Scientist: The target is large ribosomal subunit protein uL24 from Pseudomonas aeruginosa: MQKIRRDDEVIVIAGKDKGKRGKVLKVLADDRLVVGGVNLIKRHTKPNPMLGQQGGIVEKEAPLHVSNVAIFNTETSKADRVGFKVEDGKKIRVFKSTQKPVQA

The starting design is a 65-residue minibinder: GEEELEKILFKMEDVIKKLPPEEAYKYVKNYMKELKKKDKKKYEEYVDQFYYILYYYHGDYFEIQ

Backbone model:
Amino acid sequence: MQKIRRDDEVIVIAGKDKGKRGKVLKVLADDRLVVGGVNLIKRHTKPNPMLGQQGGIVEKEAPLHVSNVAIFNTETSKADRVGFKVEDGKKIRVFKSTQKPVQA
Amino acid sequence: GEEELEKILFKMEDVIKKLPPEEAYKYVKNYMKELKKKDKKKYEEYVDQFYYILYYYHGDYFEIQ
Repeated sequence: MQKIRRDDEVIVIAGKDKGKRGKVLKVLADDRLVVGGVNLIKRHTKPNPMLGQQGGIVEKEAPLHVSNVAIFNTETSKADRVGFKVEDGKKIRVFKSTQKPVQA
Repeated sequence: GEEELEKILFKMEDVIKKLPPEEAYKYVKNYMKELKKKDKKKYEEYVDQFYYILYYYHGDYFEIQ
């Protein structure tokens, strides 16, 4: 069961974007995530004269390693950790600080 | 500098888009692993760009959620 899932709010805890928050857009293999507005890079695009394309540079979110983020607890306004508990025979994700569900 | 990075990125992109997903992943991972040993500054400059390109072409294969 994944600790951080698509649509979770996360906060960057290390690196150049430390302190930024964003919504998880994609969860990828090898413990990487794409987070909205976080880890922006300049993508260099190749010219394609056949299609009339000039090439250029655009900003895109690059994947970042899960170790650089933490779940963000909006109730406490702090970085938190994901725990699990069993409710009605189902394992659910909870914020460790509050024991409340990560997502309703 | 930036011209060197752009040259390498275009070469890398041509390789990545032609490989099957698992081979493209291995290619990027090995390249970045060797670069980190050789030149940590270039590794830090290039790594996000290389993984972005990998997942641009093959992201659907690697997406979990």

Where does it sit?

Colleague: Its helices and tail lie across target strands and loops, where charged side chains mix with hydrophobic ones. Every structure and binding effect we discuss is computed, not measured.

Scientist: Binder E6, in helix 1, rests against target H44. Is E6F predicted to be the better binder?

Colleague: No, predicted comparable. Phenylalanine meets the same histidine and apparently adds little by itself.

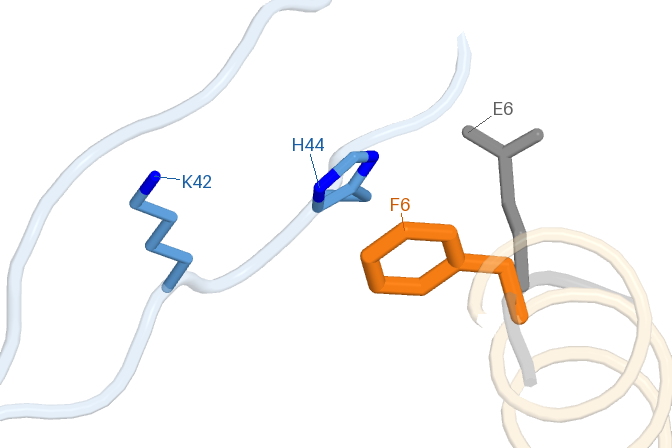
E6F beside target K42 and H44, with the old side chain gray, the new one orange and target residues blue. Each close-up shows one of several predicted models, with close polar atoms joined by dashes; the text follows the consensus of the predictions, so the two can differ.

Scientist: Binder F10 lies against target H44, T45 and K46. Would F10D impair recognition?

Colleague: Yes, recognition is predicted to suffer. No reliable pose emerges, but a short aspartate probably cannot replace the ring's packing.

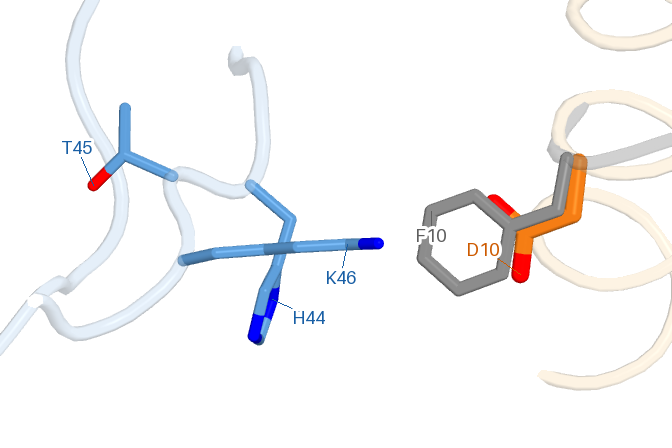
F10D with target H44, T45 and K46.

Scientist: Binder Y52, in helix 3, contacts target I41, R43, K60 and A62. In the tail, I64 touches target L28 and A29 and pairs backbones with V27. Would Y52D with I64M boost affinity?

Colleague: No, predicted affinity goes down, and the pose is uncertain. Aspartate may suit that partly hydrophobic patch poorly, though either mutation could be responsible.

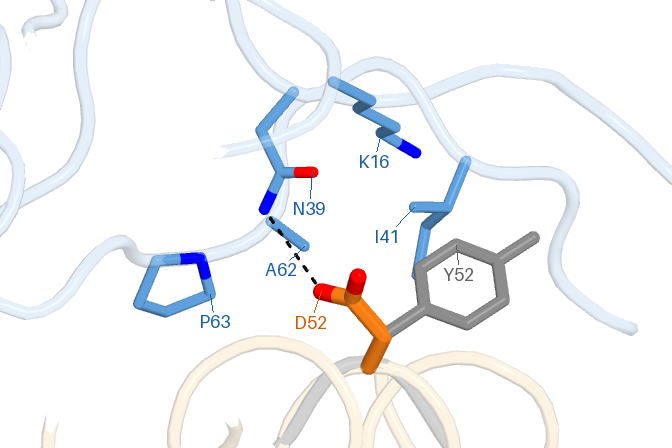
Y52D, with the old binder overlaid on the new pose, near target K16, N39, I41, A62 and P63.

Scientist: At those same positions, is binding lost with Y52L and I64S?

Colleague: Yes, predicted binding declines slightly, again without a dependable pose. Serine may give up the tail's hydrophobic packing, but the two effects aren't separated.

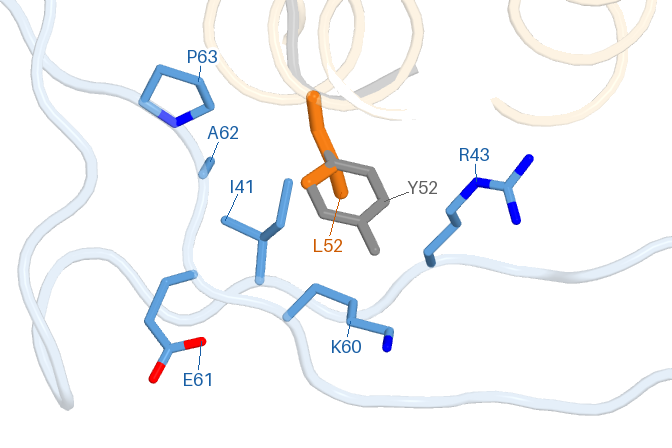
Y52L among target I41, R43, K60, A62 and P63.

Scientist: Binder Q49 touches target I41 and hydrogen-bonds to the K42 backbone. Is a mutant combining Q49H with E6F predicted to bind better?

Colleague: Yes, far better, and it becomes the current lead. F6 still meets target H44, H49 keeps target I41 without the hydrogen bond, and binder K29 gains a salt bridge to target D30. Since E6F alone changed little, Q49H seems important, alone or in partnership, though its own contacts don't explain why.

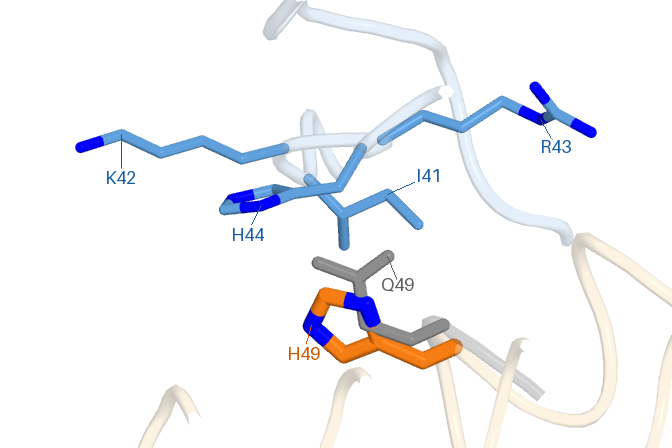
Q49H beside target I41, K42, R43 and H44.

Scientist: Binder Y57 only grazes target R43. Suppose I say Y57W would impair recognition. True?

Colleague: Not true; predicted recognition improves slightly, so W57 is kept. It has no consistent target contact, and binder Y56 slips off target R43 in this model, so the contacts leave the gain unexplained.

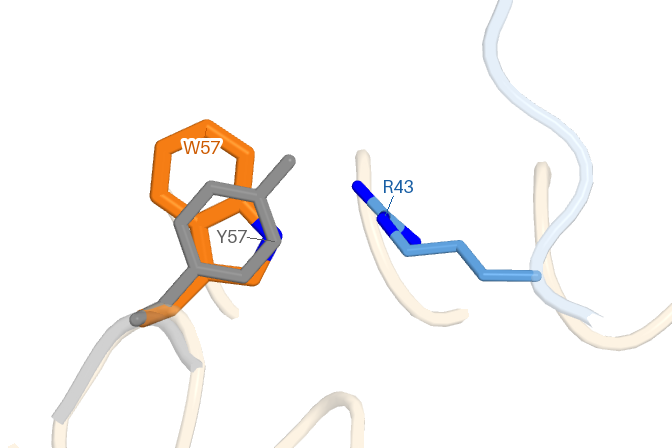
Y57W near target R43.

Scientist: Binder F62 rests on target A29, and their backbones hydrogen-bond. True or false: F62L, together with Y52L at the target's I41 patch, would boost affinity.

Colleague: True, predicted affinity goes up, and both join the current lead. L62 keeps the backbone bond but packs against target L28, while L52 trades target R43 for P63. Binder D48 gains a salt bridge to target R32, and binder Y51 switches its hydrogen bond from R32 to target D30. The smaller side chains may let helix 3 settle differently.

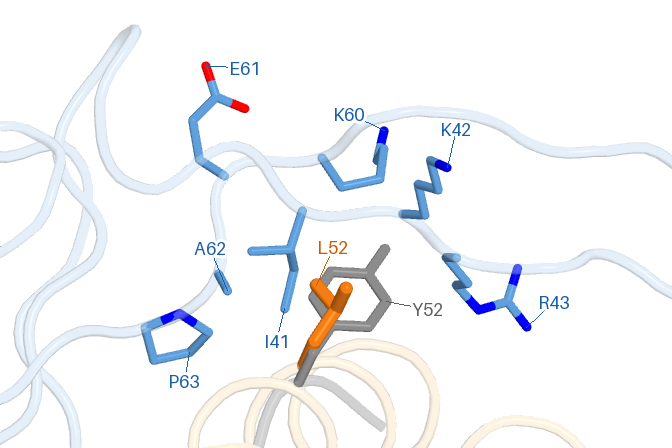
Y52L with target I41, R43, K60, A62 and P63.

Scientist: Binder L52 now touches target I41, K60, A62 and P63. Is binding lost on reverting with L52Y?

Colleague: No, it's predicted to be preserved, and the current lead keeps leucine. Tyrosine regains target R43 and gives up P63. Since either serves, F62L probably drove the previous gain.

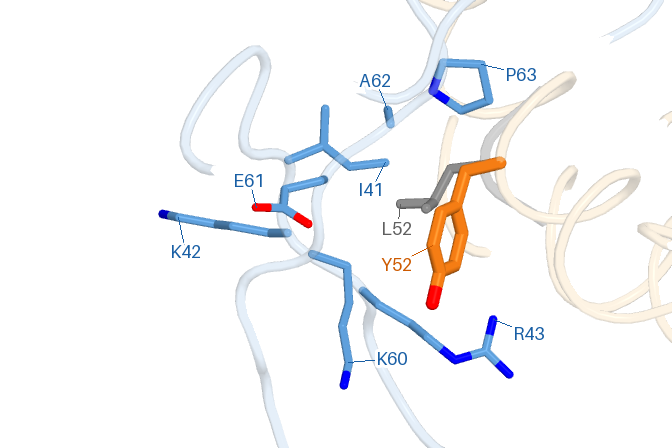
L52Y with target I41, R43, K60, A62 and P63.

Scientist: Binder E13, in helix 1, forms a salt bridge with target R43. Is E13W predicted to be the better binder?

Colleague: No, predicted far worse. Tryptophan leans on target K46 instead, which apparently cannot make up for losing the charge pair.

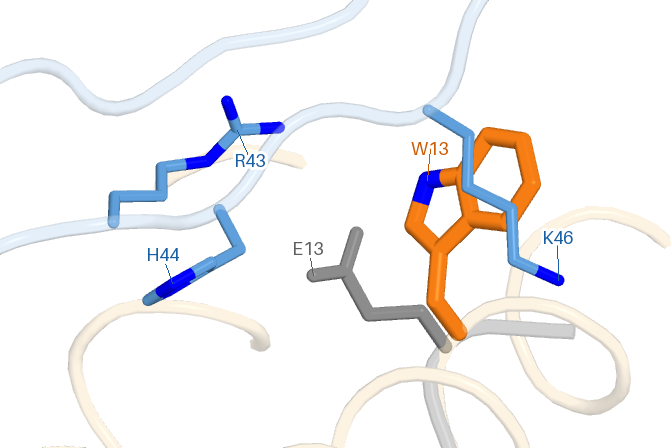
E13W beside target R43, H44 and K46.

Scientist: Binder I53 only brushes target R43. Would I53W impair recognition?

Colleague: Yes, severely, according to the prediction. Tryptophan does pack against R43, so the contacts alone don't explain it. Its bulk may disturb how that arginine sits among its partners.

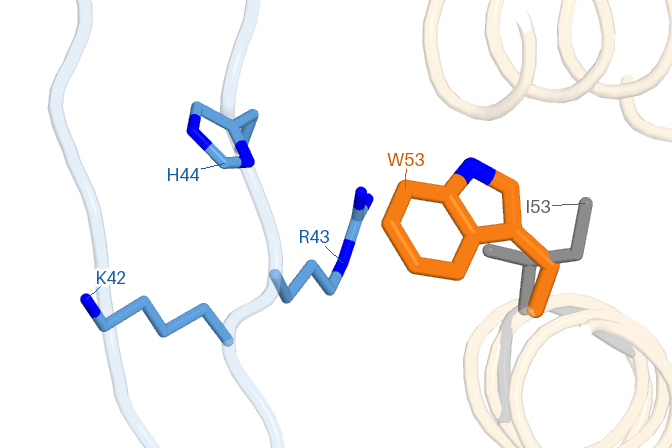
I53W near target K42, R43 and H44.

Scientist: Binder F10 contacts target H44 and K46, while binder L62 holds target L28 and A29. Would F10E with L62I raise affinity?

Colleague: No, expected affinity stays level, so neither is kept. I62 preserves leucine's contacts, and E10 loses target H44 but forms a salt bridge with K46. Glutamate may reach where aspartate couldn't, although the surrounding design also differs.

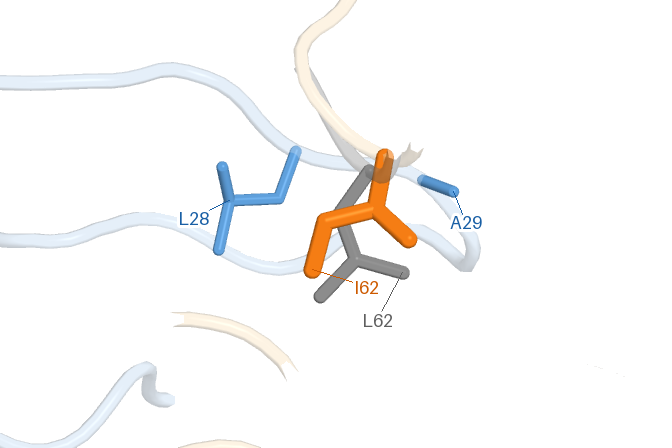
L62I beside target L28 and A29.

Scientist: Binder K29, in helix 2, pairs with target D30. Is binding lost with K29Y?

Colleague: Yes, predicted binding declines sharply. Tyrosine finds no lasting target contact, suggesting that the positive charge opposite D30 matters.

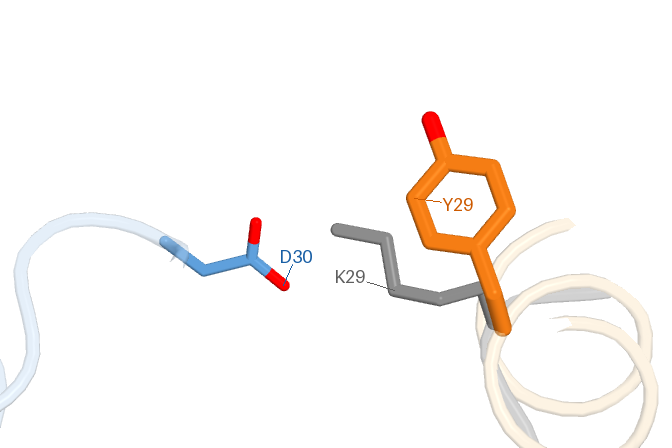
K29Y near target D30.

Scientist: In the current lead, binder Y56 lies against target R43. Is the Y56E mutant predicted to bind better?

Colleague: Yes, slightly, and it is carried forward. Glutamate keeps that packing and adds salt bridges to target R43 and K60, while binder L52 and I53 also settle against R43. An acid plausibly suits this basic patch.

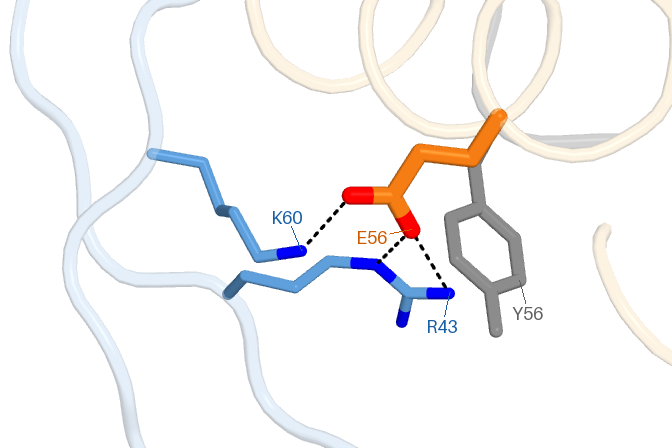
Y56E with target R43 and K60.

Scientist: Binder H49 touches target I41, and binder L52 touches target I41, R43, K60, A62 and P63. H49Y with L52W would impair recognition. True?

Colleague: True, predicted recognition is far worse. Y49 adds target R43 and a hydrogen bond to the K42 backbone; W52 gains target K42 and V58 but leaves A62 and P63. Binder E56 loses its bridge to target K60. The larger rings may displace helix 3, but neither can be blamed alone.

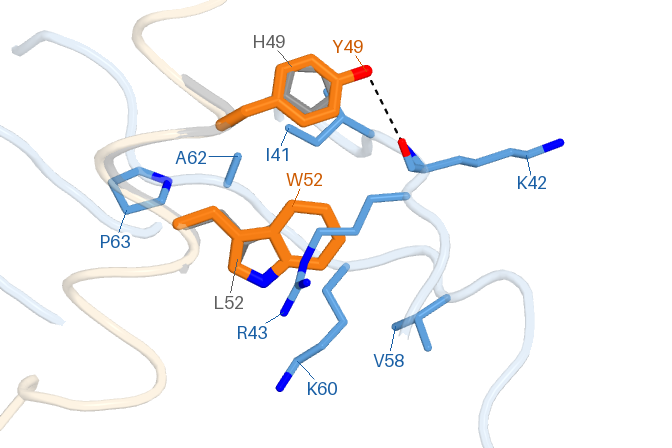
L52W and H49Y among target I41, K42, R43, V58, K60, A62 and P63.

Scientist: Which design comes out best overall?

Colleague: The one carrying E6F, Q49H, Y52L, Y56E, Y57W and F62L, predicted to bind far better than the start: GEEELFKILFKMEDVIKKLPPEEAYKYVKNYMKELKKKDKKKYEEYVDHFYLILYEWHGDYLEIQ

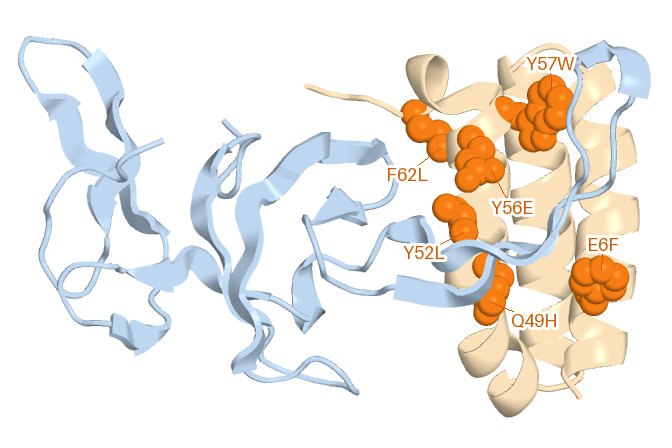
The final complex, with the target pale blue, the binder pale orange and side chains that differ from the start as orange spheres.

Scientist: So what does this target want from a binder?

Colleague: The predictions favor matched charges around modestly sized packing residues. Binder E13 and, less decisively, E56 supply acids for target R43, while binder K29 answers target D30. Histidine at binder position 49, alongside F6, suits the target stretch from I41 to H44. Binder position 52 takes leucine or tyrosine, and position 62 favors leucine, probably also isoleucine, against target L28, with backbone bonds to target A29 and V27 holding that end. Binder position 10 suits phenylalanine and seems to tolerate glutamate, but disfavors aspartate.

They argue against replacing the binder's charges at 13 and 29 with aromatics, placing tryptophan at 53, or enlarging 49 and 52 together, even when the bigger side chains make new contacts.